The starting design is a 122-residue nanobody that sits against a mostly helical face of its target, a glutaredoxin family protein from Bacilli. All structures and outcomes here come from computational prediction and assessment of the interface, not from measurement.

Target sequence: MKVLFYTKDHCSLCDDAMAFLYMLERDFHFDIEERDIYTNDTWLAEYQLRIPVVEVNGEQLDCEGMSYEALADLLKRAAHE

Starting nanobody: EVQVVESGGGLVQPGGSLRLSCAASGFTSGTYIMLIGWYRQAPGNQHERVAIIMLGGGTEYPDSVKGRFTISRDNAKNTGYLQMNSLKSEDTAVYYCATVDIYPDGPFGLYWGQGTQVTVSS

Here is the predicted structure of the unmutated complex.
Amino acid sequence: MKVLFYTKDHCSLCDDAMAFLYMLERDFHFDIEERDIYTNDTWLAEYQLRIPVVEVNGEQLDCEGMSYEALADLLKRAAHE
Amino acid sequence: EVQVVESGGGLVQPGGSLRLSCAASGFTSGTYIMLIGWYRQAPGNQHERVAIIMLGGGTEYPDSVKGRFTISRDNAKNTGYLQMNSLKSEDTAVYYCATVDIYPDGPFGLYWGQGTQVTVSS
Repeated sequence: MKVLFYTKDHCSLCDDAMAFLYMLERDFHFDIEERDIYTNDTWLAEYQLRIPVVEVNGEQLDCEGMSYEALADLLKRAAHE
Repeated sequence: EVQVVESGGGLVQPGGSLRLSCAASGFTSGTYIMLIGWYRQAPGNQHERVAIIMLGGGTEYPDSVKGRFTISRDNAKNTGYLQMNSLKSEDTAVYYCATVDIYPDGPFGLYWGQGTQVTVSS
């Protein structure tokens, strides 16, 4: 499955979320596509107040909901699909 | 090359306690451990996450160990610890430590230890 990861440089919450994804590769098979929001005006407009954002199959988890368990649950739902 | 080594496993009676250590070494200068995690696997079962700790100190536990297990870290020593209290026979497993490290300017690295056996038996 493909995991979209909206992020930026100098973002400690984004680094935490990426670390969660690395650990979860033991449980799930996915490829991470990093999207630096400062390289695309549409991403910056949409995500600048929400990063880190993880999206799988159109379902998103943003900074307000980000935890290891929440990210694991998102991936579990996506793997079931 | 980064190496992760677990220690502290052994045989203990139900209700007992053990403290596991996870020592990481072989870093290049400027590398930090972002996340230390403990997983366990019993024969015939899938592996189960039992604790994680982030660089900032945040922790997460599954319900199966919450209140009984405590993860901690000593960043100066690049070492994580898992304090396991009120042990039950269901906690019998090989315990694996993993680290997610960040290098200067960007790449993350995932490293697993070889495991340490914990046996909880009367």

Numbering is sequential along each chain. All three binding loops (CDRs) and several framework residues gather around a nonpolar patch formed by target A19, F20, Y22, M23 and Y68. Charged target residues line its rim: D15, D16, R26, D27 and E69. Each design mutates the reference, the best design so far, and is compared with it.

## Design 1: L35->P

In CDR1, L35 rests against target A19, F20 and M23. With proline, the nanobody is predicted to bind far worse. No reliable bound arrangement emerges, plausibly because proline both removes central packing and distorts the backbone.

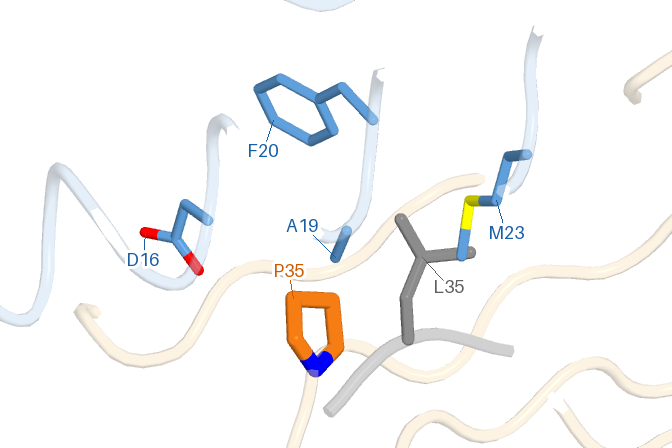
L35->P beside target D16, A19, F20 and M23, with the old side chain gray, the new one orange and target residues blue. Throughout, dashed lines are the polar contacts of just the one model drawn; the text counts only contacts that most of the models share.

## Design 2: E60->R/L110->Y

E60 in CDR2 touches target S67 and Y68 and hydrogen-bonds to the backbone of Y68 and E69, while L110 in CDR3 meets target Y22. The modelled interaction gets far weaker. The nanobody cannot be placed with confidence. Arginine might seem to suit the acidic E69, but it may forfeit the backbone bonds; neither mutation is isolated here.

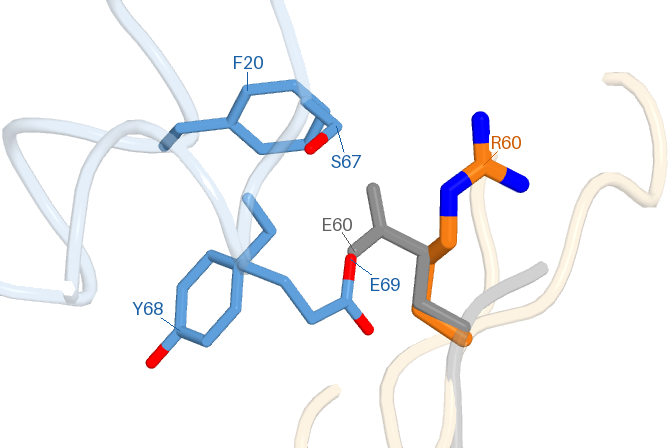
E60->R beside target F20, S67, Y68 and E69.

## Design 3: M54->L

M54 in CDR2 lies against target D16 and F20. Leucine is predicted to be helpful and enters the reference. It has the same partners, so any advantage may lie in a snugger fit or less flexibility to lose on binding.

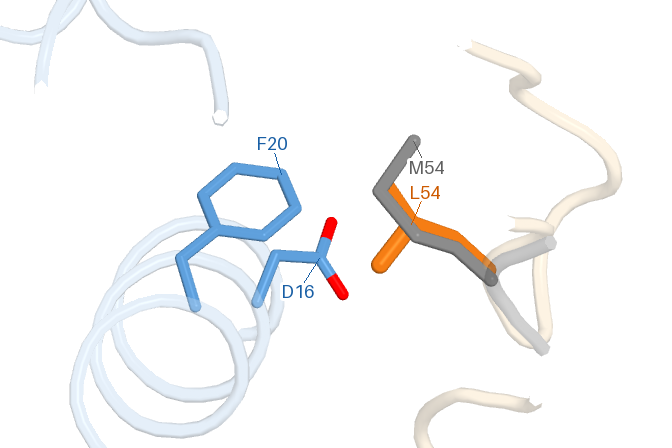
M54->L beside target D16 and F20.

## Design 4: A98->S

The methyl group of A98 in CDR3 touches target M23. The serine variant is expected to be a weaker binder. That contact persists, and binder L110 now reaches target M23 and R26, but a hydroxyl is probably costly to bury against methionine.

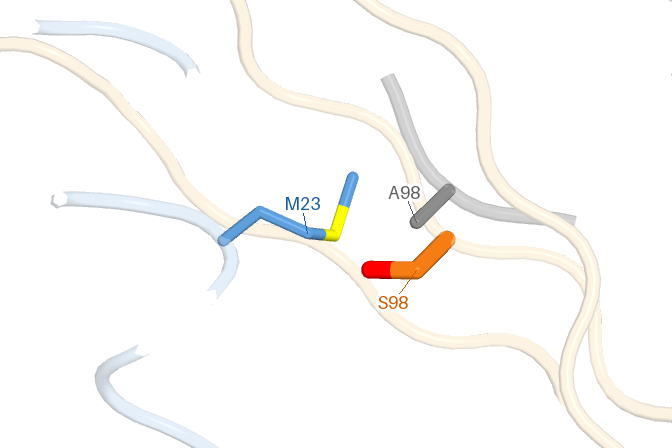
A98->S beside target M23.

## Design 5: M34->I

M34 in CDR1 contacts only target D15. The modelled interaction gets stronger, and the mutation is carried forward. Isoleucine keeps D15 and adds target A19, suggesting that its branch fills space beside that small helix residue.

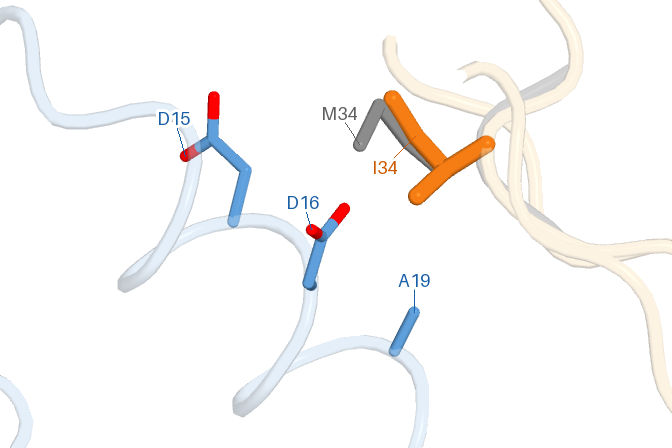
M34->I beside target D15, D16 and A19.

## Design 6: F108->D

In the reference, F108 in CDR3 spans target D15, M18 and Y22. Aspartate is predicted to be harmful. It retains only Y22, which binder L110 no longer touches. The likely costs are lost nonpolar surface and a negative charge near the acidic rim.

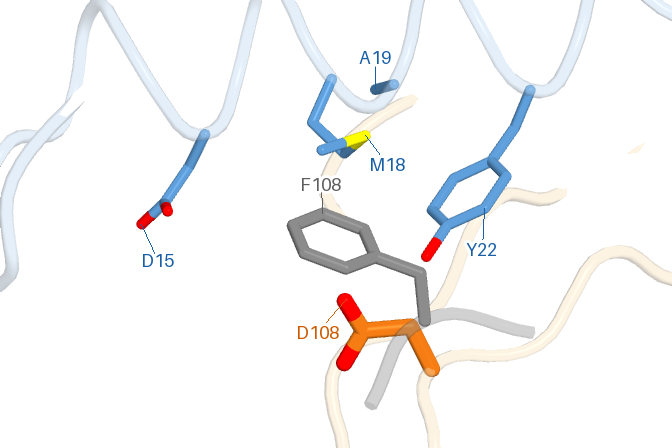
F108->D beside target D15, M18, A19 and Y22.

## Design 7: E60->D

Binder E60 lies along target S67 and Y68, bonding to the backbone of Y68 and E69. Shortening it is predicted to be harmless, and the reference stands. Aspartate touches only Y68, without the hydrogen bonds, and binder I52 leaves target F20. The bonds thus seem dispensable, and their loss alone is unlikely to explain design 2.

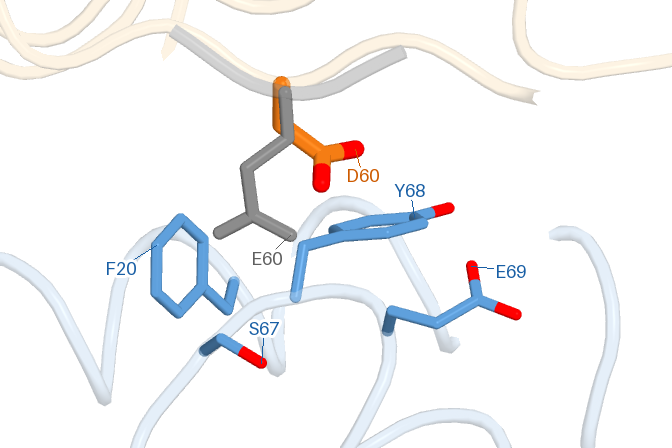
E60->D beside target F20, S67, Y68 and E69.

## Design 8: D101->L/I102->K

In CDR3, D101 has no consistent target contact, and I102 just grazes target D15. This design is predicted to bind better and becomes the reference. K102 lies against D15 and forms a salt bridge with it, while L101 finds no steady partner. Charge pairing is a plausible reason, though removing the aspartate may also contribute.

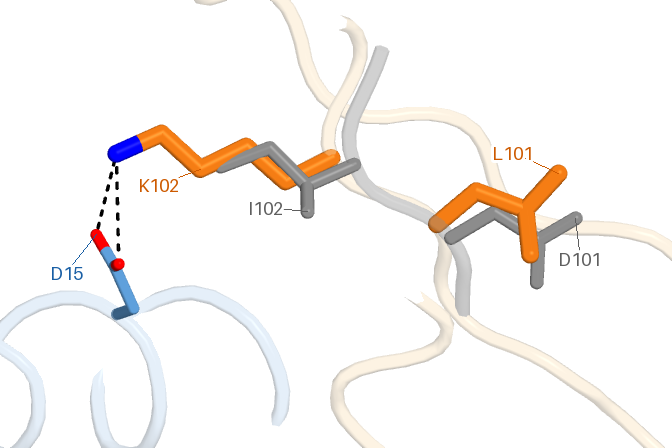
D101->L/I102->K with target D15.

## Design 9: G109->S

G109 in CDR3 only brushes target Y22. With serine, predicted binding is about the same, so glycine stays. The contact remains marginal, apparently giving the added hydroxyl little to do.

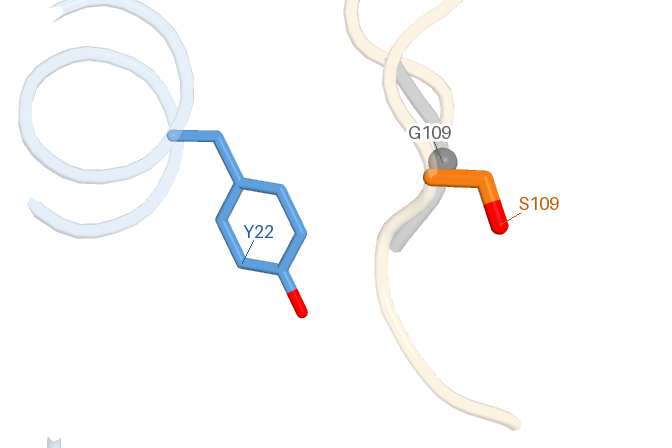
G109->S beside target Y22.

## Design 10: P107->E

P107 in CDR3 makes no lasting contact with the target. The mutation is predicted to be harmless but is not kept. Glutamate also lacks a partner, which probably explains the tolerance.

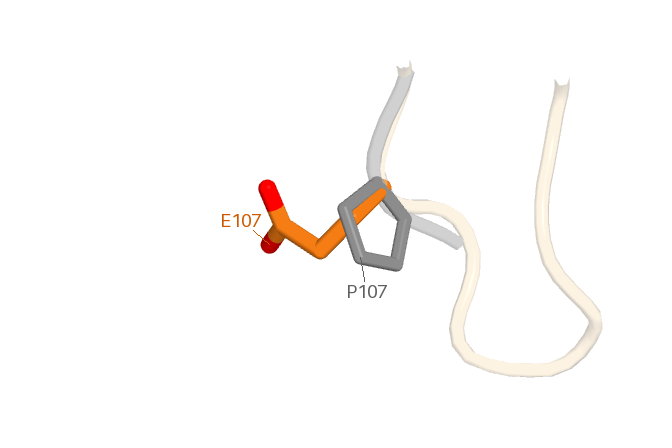
P107->E, with no target residue close enough to draw.

## Design 11: I52->Q/L54->I

In CDR2, I52 contacts target F20 and Y68, and L54 contacts target D16 and F20. The modelled interaction gets weaker. Both replacements keep those partners, but binder E60 loses its packing against target S67 and Y68 and its bond to the E69 backbone. A polar amide against aromatic rings, altered branching at 54, or both may shift the loop.

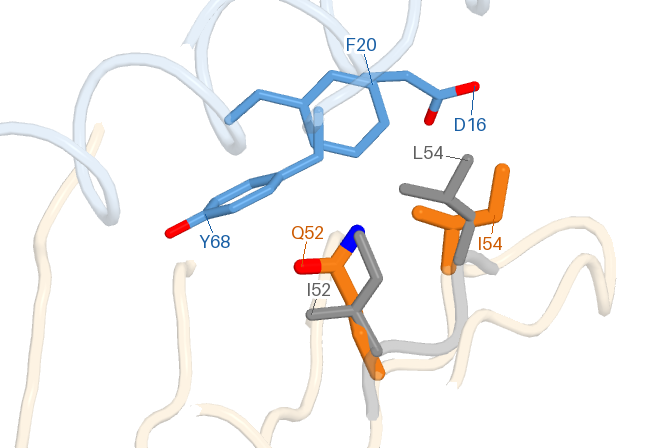
I52->Q/L54->I beside target D16, F20 and Y68.

## Design 12: L110->Y

Binder L110 leans on target Y22. With tyrosine alone, the design is expected to be a weaker binder. The ring reaches target M23 as well as Y22, but binder V100 loses M23, suggesting that the extra bulk displaces a well-placed neighbour.

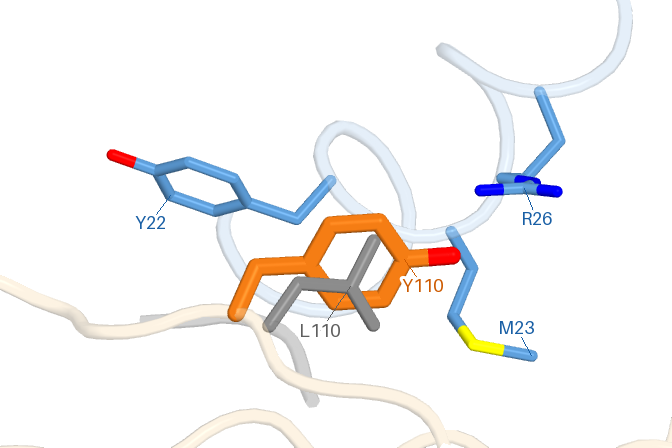
L110->Y beside target Y22, M23 and R26.

## Design 13: I34->S/I52->Y

Binder I34 meets target D15 and A19, and binder I52 meets target F20 and Y68. The pair is predicted to be very harmful. S34 merely skims target D15, D16 and A19, although binder Y32 gains a hydrogen bond to D15. Y52 keeps both aromatic partners, but binder E60 loses its hold on target S67 and Y68. Lost packing at one site may compound crowding at the other.

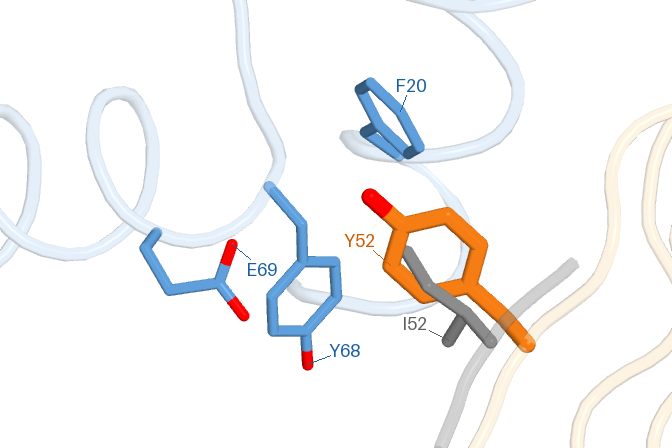
I52->Y beside target F20, Y68 and E69.

## Design 14: L110->A

Target Y22 is the only partner of binder L110. The modelled interaction is essentially unchanged with alanine, and the reference keeps leucine. Alanine still reaches Y22, so a large side chain appears unnecessary here.

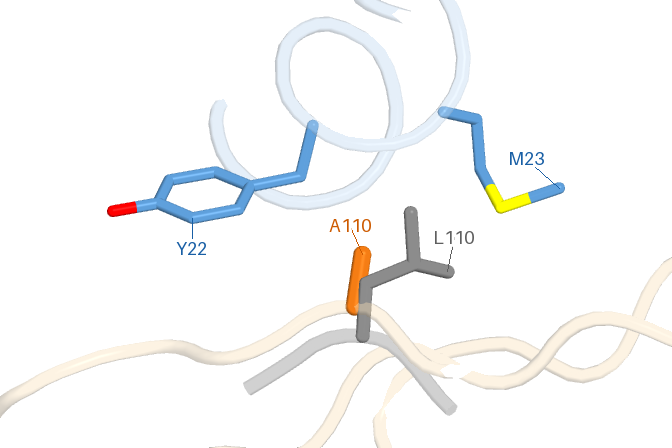
L110->A beside target Y22 and M23.

## Design 15: I34->V/V100->I

Binder I34 touches target D15 and A19, while V100 in CDR3 nestles among target A19, Y22 and M23. The design is predicted to bind worse. V34 keeps both partners and binder Y32 gains a hydrogen bond to D15, but I100 loses Y22. A single carbon seems to matter at one or both sites.

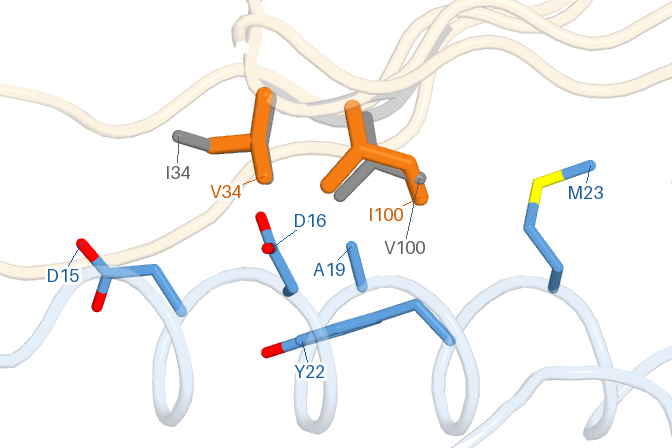
I34->V/V100->I beside target D15, D16, A19, Y22 and M23.

## Design 16: A98->E/F108->L

Binder A98 sits against target M23, and binder F108 covers target D15, M18 and Y22. Together the mutations are predicted to be harmful. E98 trades M23 for a salt bridge with target R26, and L108 loses D15.

Framework Y39 gives up target M23 and Y68 to hydrogen-bond with R26, framework R49 meets M23 but nears the like charge of R26, and binder I34 loses target A19. The new salt bridge apparently cannot repay this wider disturbance.

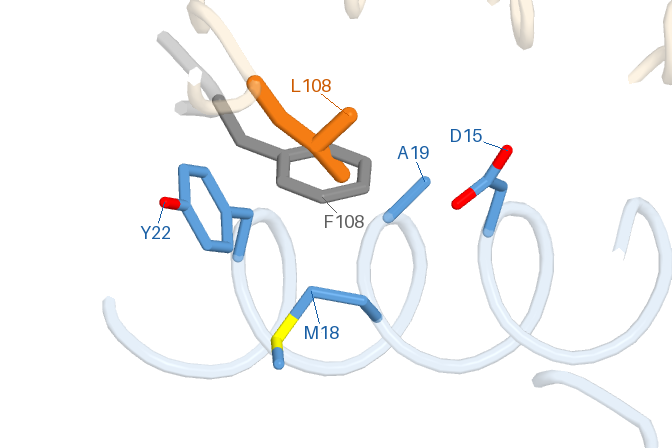
F108->L beside target D15, M18, A19 and Y22.

## Design 17: I34->L/L54->D

Binder I34 contacts target D15 and A19, and binder L54 contacts target D16 and F20. A weaker binder is expected from this pair. L34 keeps its partners, but D54 loses its packing and puts a negative charge near D16, a likely source of repulsion. Binder A98 and K102 also lose packing against target M23 and D15, respectively.

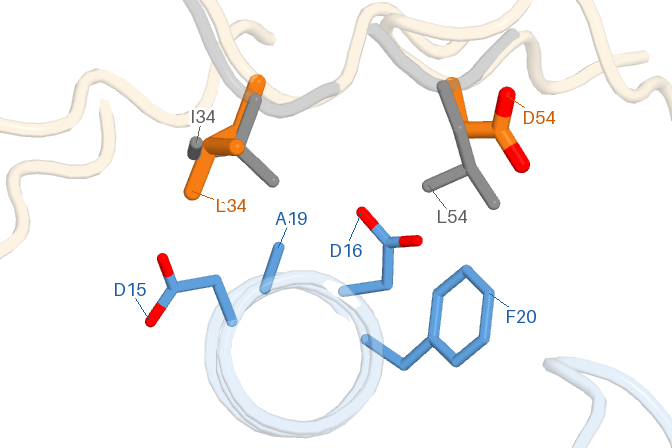
I34->L/L54->D beside target D15, D16, A19 and F20.

## Design 18: L54->Q/V100->L

Binder L54 rests on target D16 and F20, and binder V100 on target A19, Y22 and M23. The modelled interaction gets much weaker. Q54 loses D16, L100 cedes M23 to binder L110, and binder K102 loses both its packing and its salt bridge with target D15. Either mutation may alter the fit enough to disturb contacts elsewhere.

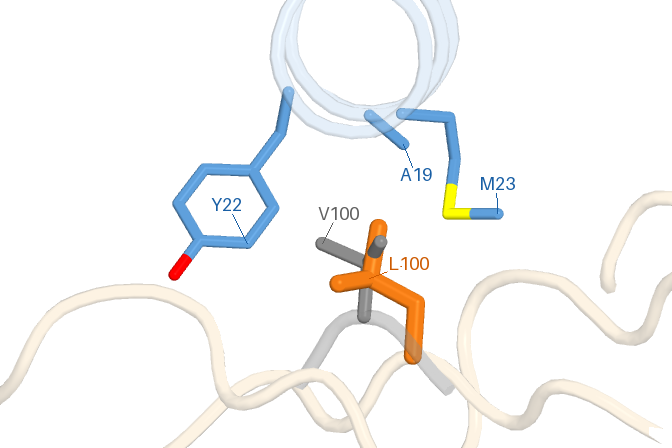
V100->L beside target A19, Y22 and M23.

## The resulting nanobody

The best overall is design 8, which carries M34->I/M54->L/D101->L/I102->K. It is predicted to bind far better than the start, with a confidently modelled interface.

Final sequence: EVQVVESGGGLVQPGGSLRLSCAASGFTSGTYIILIGWYRQAPGNQHERVAIILLGGGTEYPDSVKGRFTISRDNAKNTGYLQMNSLKSEDTAVYYCATVLKYPDGPFGLYWGQGTQVTVSS

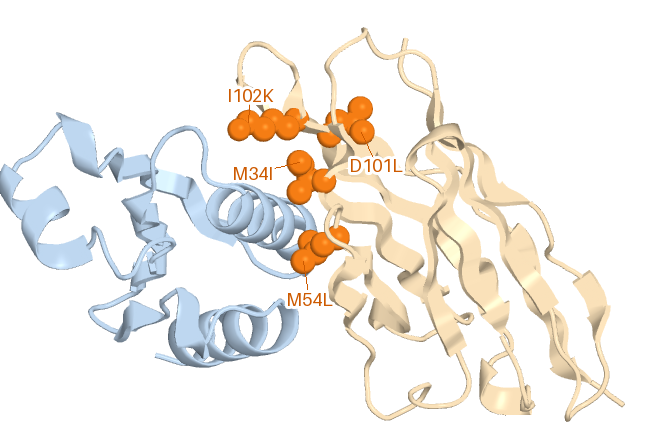
The whole final complex, with the target pale blue, the binder pale orange and side chains that differ from the start as orange spheres.

The predictions favor closely fitted nonpolar side chains over the target's central patch: binder I34 and L35 in CDR1, I52 and L54 in CDR2, and a small A98, a compact V100 and an aromatic F108 in CDR3. The preferences at 52 and 100 rest only on paired mutations. Framework Y39, H47, R49 and W112 complete the interface but are never varied.

At the rim, the predictions favor binder K102 facing target D15, introduced together with L101, and accept either acidic residue at binder position 60. Binder positions 107 and 109 tolerate the substitutions tried, and 110 can shrink to alanine. They argue against proline at 35, tyrosine at 110, polar groups in the nonpolar core, and acidic side chains facing target D15 and D16.